The target is a ComEA family DNA-binding protein from Mycobacteriales: MRPRSVGCCRRTERRPTAGALGEAAAPGRVSLNSATEADLDALPGVGPVTAAAIVAWREENGPFASVEQLAEVTGIGPARLQKLTDLVVP

The starting binder is a nanobody: QVQLVETGGGSVQAGDSLTLSCAASERISNFRFMGWYRQVPGKEREPVAALVVGRDSTNYADSVEGRFTISRDNAKNTMYLRMSSLKPEDTAVYYCAALRRRGGRPGPFYWGQGTQVTVSS

Modelled complex:
Amino acid sequence: MRPRSVGCCRRTERRPTAGALGEAAAPGRVSLNSATEADLDALPGVGPVTAAAIVAWREENGPFASVEQLAEVTGIGPARLQKLTDLVVP
Amino acid sequence: QVQLVETGGGSVQAGDSLTLSCAASERISNFRFMGWYRQVPGKEREPVAALVVGRDSTNYADSVEGRFTISRDNAKNTMYLRMSSLKPEDTAVYYCAALRRRGGRPGPFYWGQGTQVTVSS
């Protein structure tokens, strides 16, 4: 039996396989606390500069506790935050 | 208290180059992130370029990629934005912003007061 409880440890058993980091871009929601800059850059209204700012913020201030904390990141105003609320989770 | 001061703005013609400076009151190594933003009156600030200090990586908005270059001079505690091939749509107030590294003083981003760049066609 292959180990599956960890979500991935694999090498090509069956499917799973985008690179290990690609899972953060799962449909529906992106995790603010585990997403890469590339994952964040894919969000609407978030470009490379804002993605870098989000990652930098969590590295210095600790994990986001809520999506509303994105307002503390430069480049994310109220309108953009509202659009992102349905697309991200902590 | 961190202070950031932008200089180097001015009026130029389309196609010209201009270099902005952001002088910080602390060493660049005290920051995790430094960036340039711009704002046209009546619109939200938009990102232009960023420097992730610890990784020496740079990021650019699509609208300026290939024309603008962010850089720094650690000895002068100054970040730069070299803007070339300027277009009228680059007209804005340019701000620098920075996120200080944790040292028992976590906090938000710090901002400068801005410098006007005007590009005439």

The site is mostly helical. The target offers a nonpolar stretch (P48, V49, A52, A53, A56, W57), acidic side chains (E37, E59, E60) and a loop carrying V73, T74 and G75. Nanobody residues are numbered sequentially, not by an antibody scheme. All structures and outcomes here are computed, not measured. Each mutant is built on and compared with the baseline, the best design so far.

## Mutant 1

Does R102->Y/F109->L raise, lower or preserve predicted binding? It lowers it.

Both positions are in CDR3. Y102 keeps the backbone hydrogen bond to target E60 but loses arginine's packing there. F109 lies against target W57, V73 and T74, while leucine reaches only T74. Binder R32, Y37 and L99 also lose contacts. Thinner packing may explain the drop, but neither edit can be blamed alone.

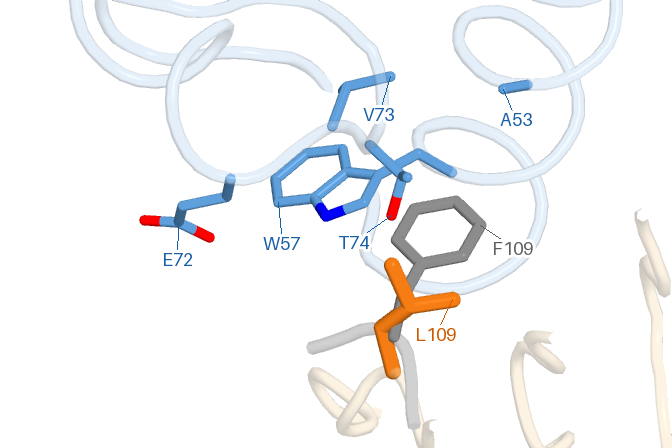
F109->L near target W57, V73 and T74, with the old side chain gray, the new one orange and target residues blue. These views use one predicted model apiece and draw its polar contacts as dashes; the text counts only contacts that most of the models share.

## Mutant 2

Is the P106->R mutant predicted to bind more tightly than the baseline? Yes, and it becomes the new baseline.

In CDR3, proline only grazes target N61. Arginine rests against N61 and forms a salt bridge with target E72, so a long, positive side chain plausibly suits this acidic edge. Binder G103 also gains a backbone hydrogen bond to target E60, though some packing is lost elsewhere.

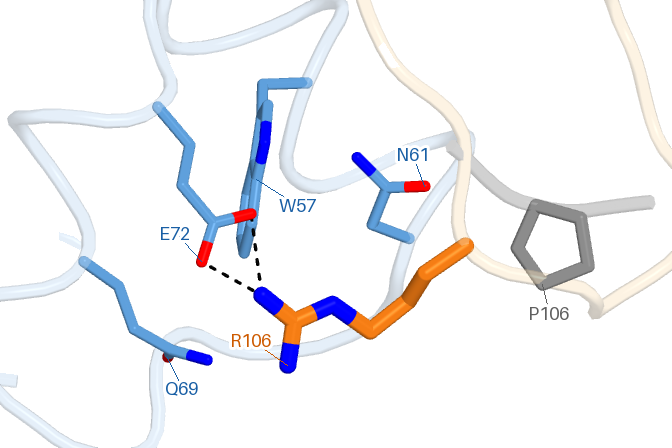
P106->R near target N61 and E72.

## Mutant 3

Does R100->F favour or disfavour binding in the model? It disfavours it.

Both side chains at this CDR3 position merely brush target E60, so the contacts do not explain the loss.

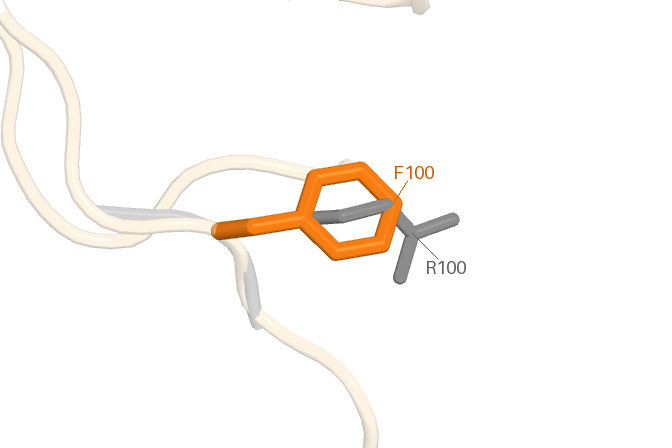
R100->F, with no target residue close enough to draw.

## Mutant 4

What does N59->Y do to predicted affinity? It has no discernible effect, and the baseline stays.

In CDR2, N59 sits against target P48 and V49. Tyrosine keeps both, extends to target A52 and E37, and hydrogen-bonds to E37. Extra contacts need not make a better design.

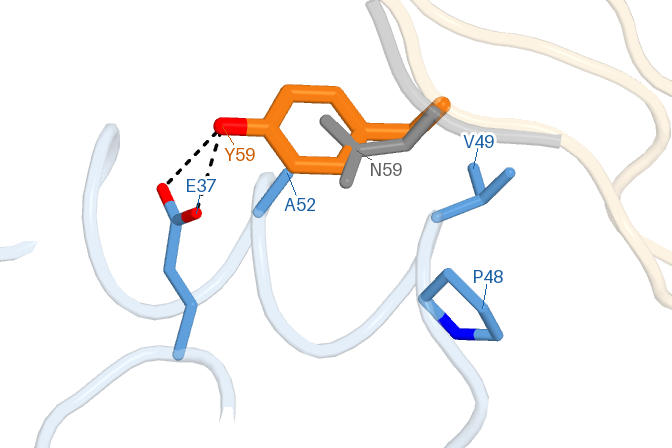
N59->Y near target E37, P48, V49 and A52.

## Mutant 5

Is modelled binding raised, lowered or preserved by R55->T/F109->Y? It is lowered.

In CDR2, the short, neutral threonine gives up R55's salt bridge to target E37. Y109 still meets target V73 and T74 and adds a hydrogen bond to the target backbone at A53. The lost charge pair could be the cost, but so could the tyrosine.

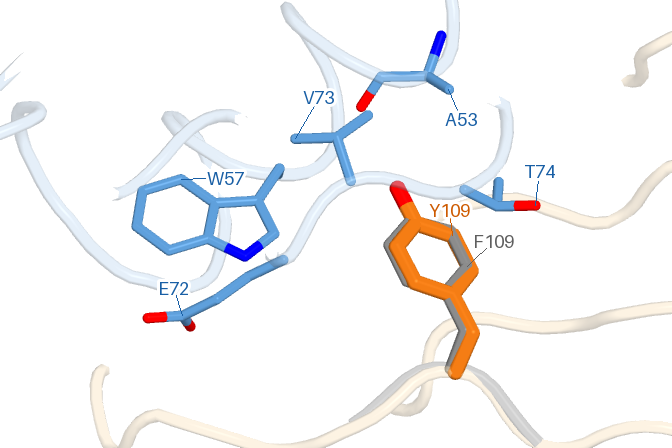
F109->Y near target A53, V73 and T74.

## Mutant 6

Should we expect F33->I to bind more tightly than the baseline? No, predicted binding is far weaker.

In CDR1, F33 covers target A52, A53 and A56. With isoleucine, the binder cannot be placed reliably. Alanines leave a shallow surface, which a broad ring probably covers better than a branched chain does.

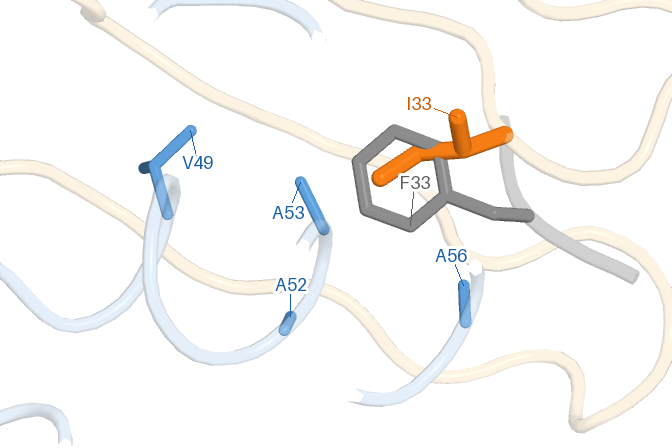
F33->I near target A52, A53 and A56.

## Mutant 7

Does the prediction favour or disfavour S57->T? It does neither, so serine stays.

Neither residue at this CDR2 position holds a lasting contact with the target, so the added methyl group appears to matter little.

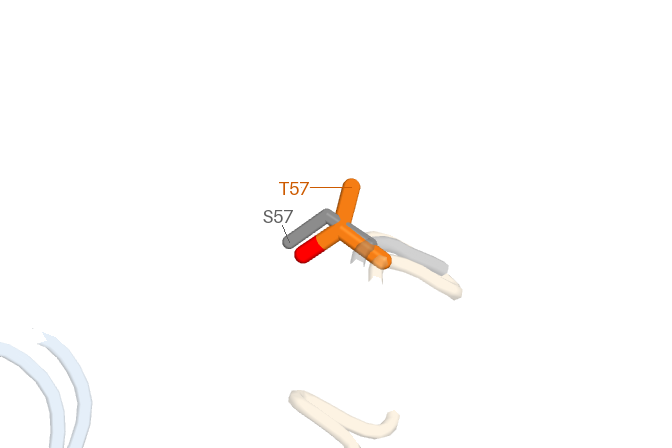
S57->T, with no target residue within drawing range.

## Mutant 8

How does R32->K/P108->G affect computed affinity? Affinity increases, and both edits are carried forward.

In CDR1, lysine keeps arginine's packing on target A56 and E59 and its salt bridge to E59, but lets go of E60. Position 108, in CDR3, makes no stable contact before or after. Binder R101 now leans on target E60, while binder G103 loses its hydrogen bond and R106 leaves target N61.

These contacts do not readily explain the gain. Glycine may let the loop settle differently, but the two edits are not tested apart.

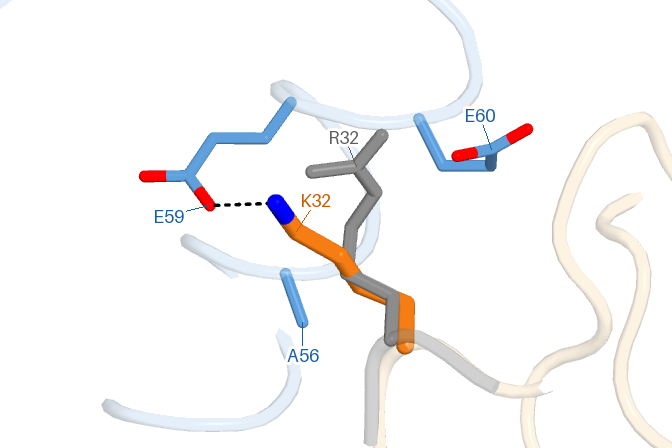
R32->K near target A56, E59 and E60.

## Mutant 9

Does L99->G raise, lower or preserve expected binding? It lowers it sharply.

This CDR3 leucine nestles against target A56 and W57. Glycine yields no trustworthy complex, perhaps because removing the side chain leaves a gap and loosens the loop.

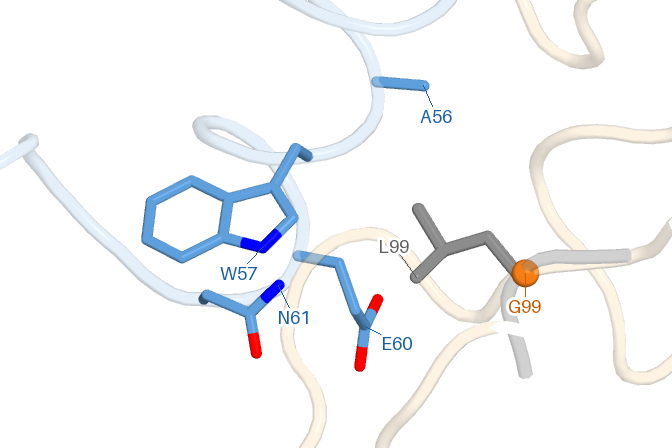
L99->G laid onto the earlier design's pose, near target A56 and W57.

## Mutant 10

On the present baseline, is S57->T predicted to tighten binding? No, it is essentially unchanged.

Position 57 again stays clear of the target. A salt bridge appears between binder R101 and target E60, without a discernible benefit, and the edit is not kept.

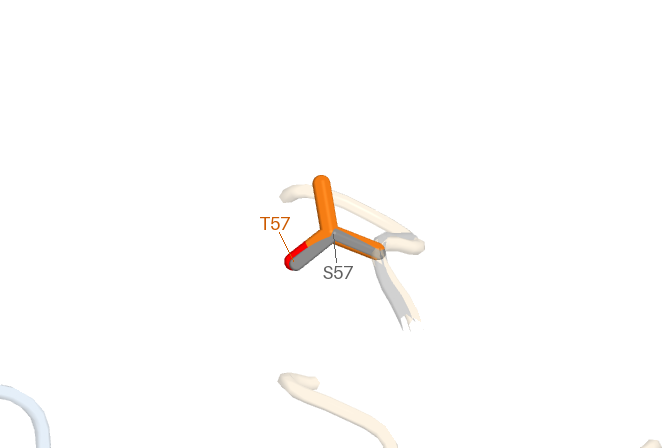
S57->T, with no target residue near enough to show.

## Mutant 11

Does L99->Y favour or disfavour predicted binding? It strongly disfavours it.

Leucine's fit against target A56 and W57 gives way to an uncertain binding mode. Since glycine also fares badly, this spot seems to need a nonpolar side chain of moderate size.

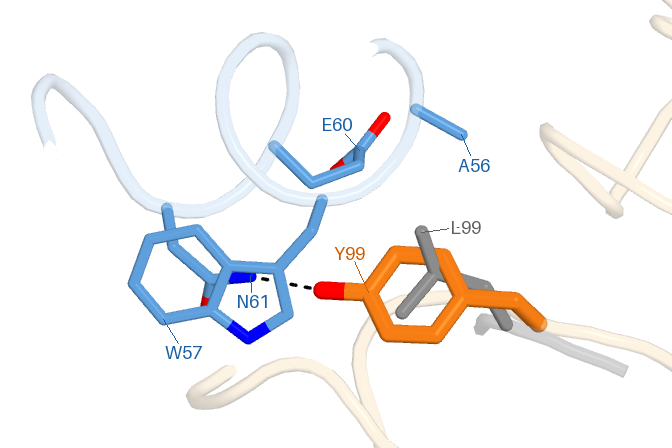
L99->Y near target A56 and W57.

## Mutant 12

What is the effect of F109->S on modelled affinity? Affinity increases, giving a new baseline.

Serine gives up the ring's contacts with target W57 and V73, but stays against T74 and hydrogen-bonds to it. Binder F33 now reaches target T74, Y37 reaches target G75, and R101 pairs with target E60, although R106 loses its bridge to target E72. A small polar residue may let the target loop sit closer to the nanobody.

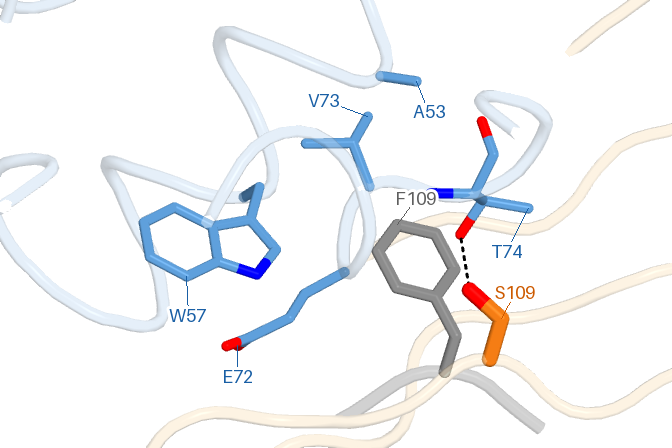
F109->S near target W57, V73 and T74.

## Mutant 13

Would G103->N raise, lower or preserve binding in the model? It preserves it, and glycine stays.

In this baseline the CDR3 glycine has no regular partner on the target. Asparagine only skims target E60, apparently too lightly to matter.

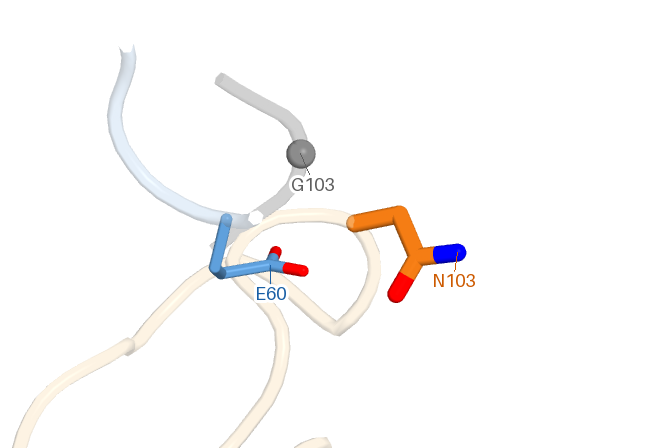
G103->N near target E60.

## Mutant 14

Does R106->H bind more tightly than the baseline, as computed? No, predicted binding is about the same, so arginine stays.

R106 has already lost its hold on the target, and histidine makes no firm contact either. A residue's value evidently depends on the design around it.

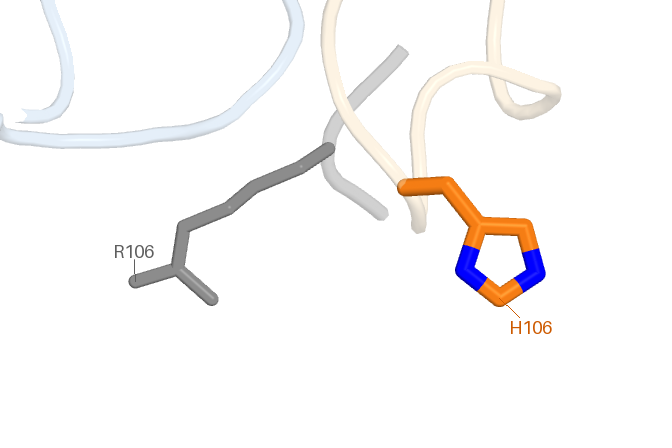
R106->H with the old binder laid onto the new pose and no target residue close enough to draw.

## Mutant 15

Is predicted binding favoured or disfavoured by S109->Y? It is heavily disfavoured.

Tyrosine lies against target V73 and T74 but loses serine's hydrogen bond. Binder F33 also parts from target T74, and framework W111 from target G75. This fits the idea that bulk here holds the target loop away.

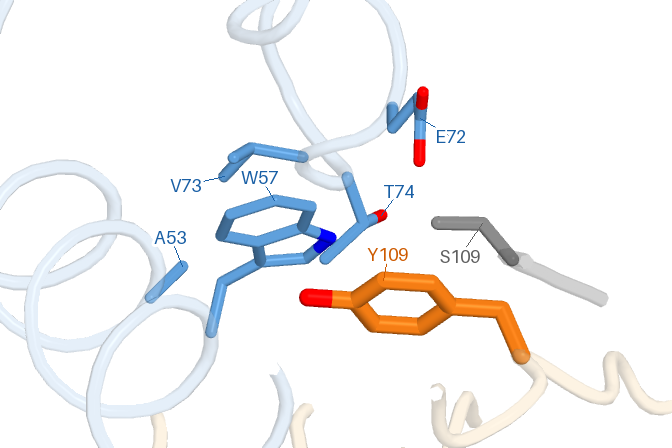
S109->Y near target V73 and T74.

## Mutant 16

How does expected affinity respond to S109->R? It decreases greatly.

Serine's hydrogen bond and packing with target T74 give way to a complex that cannot be modelled with confidence. Arginine can donate hydrogen bonds too, but is probably too long for this space.

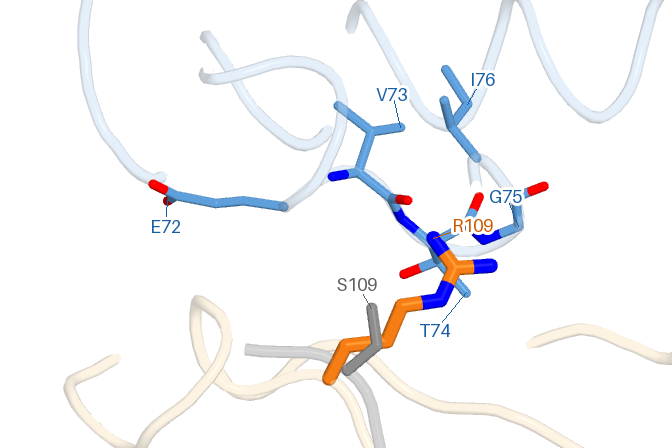
S109->R laid onto the earlier design's pose, near target V73, T74 and G75.

## Mutant 17

Does V52->R/L99->K raise, lower or preserve computed binding? It lowers it severely.

In CDR2, binder V52 lightly touches target A52. L99 by now makes only glancing contacts with target A56, W57, E60, N61 and T74. The mutant finds no dependable placement. Both edits bring long, charged side chains near nonpolar surface, and either could be responsible.

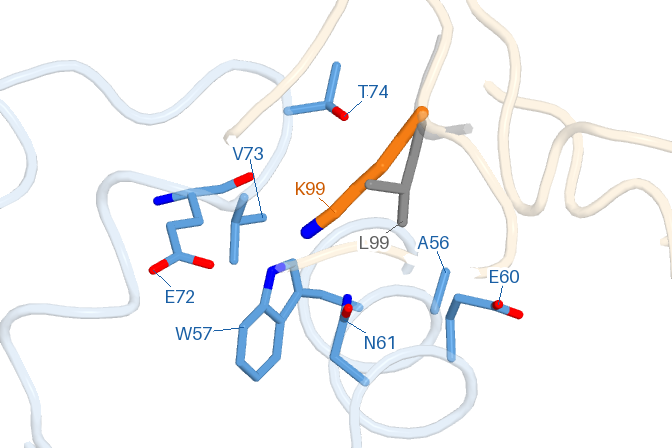
L99->K laid onto the earlier design's pose, near target A56, W57, E60 and T74.

## What the predictions favour

The best design is mutant 12, which carries R32->K/P106->R/P108->G/F109->S: QVQLVETGGGSVQAGDSLTLSCAASERISNFKFMGWYRQVPGKEREPVAALVVGRDSTNYADSVEGRFTISRDNAKNTMYLRMSSLKPEDTAVYYCAALRRRGGRRGGSYWGQGTQVTVSS

Its predicted binding is far better than that of the starting nanobody, and its interface is modelled with confidence.

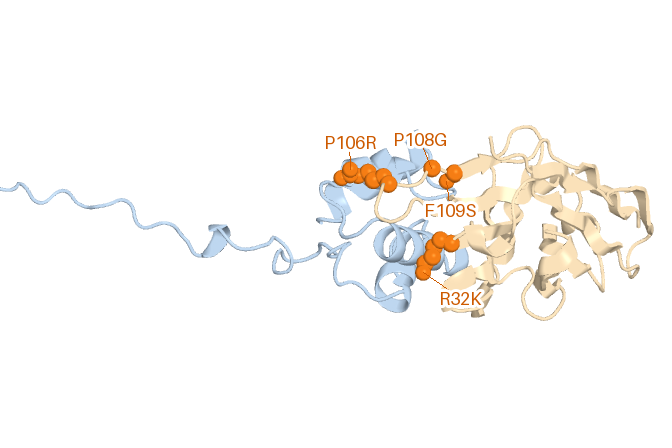
The whole final complex, with the target pale blue, the binder pale orange and side chains that differ from the start as orange spheres.

Over the target's nonpolar stretch, the predictions favour an aromatic ring at binder position 33, covering target A52, A53 and A56, and leucine at 99 nearby. Binder P47, A50 and N59 meet target V49.

Around that centre, positive side chains match the target's acids. Binder K32 pairs with target E59, R55 with E37 and E59, and R101 with E60, which also hydrogen-bonds to the backbone of binder R102. Framework E44 pairs with target R80. Most of these pairs are not tested singly.

At the target's T74 and G75 loop, the predictions favour a small hydrogen-bonding residue, serine, at binder 109, with framework Y37 and W111 alongside. They argue against large side chains at 109, isoleucine at 33, phenylalanine at 100, and every replacement tried for L99. The edits tried at 57, 59 and 103 make little difference, as does histidine at 106 once S109 is in place.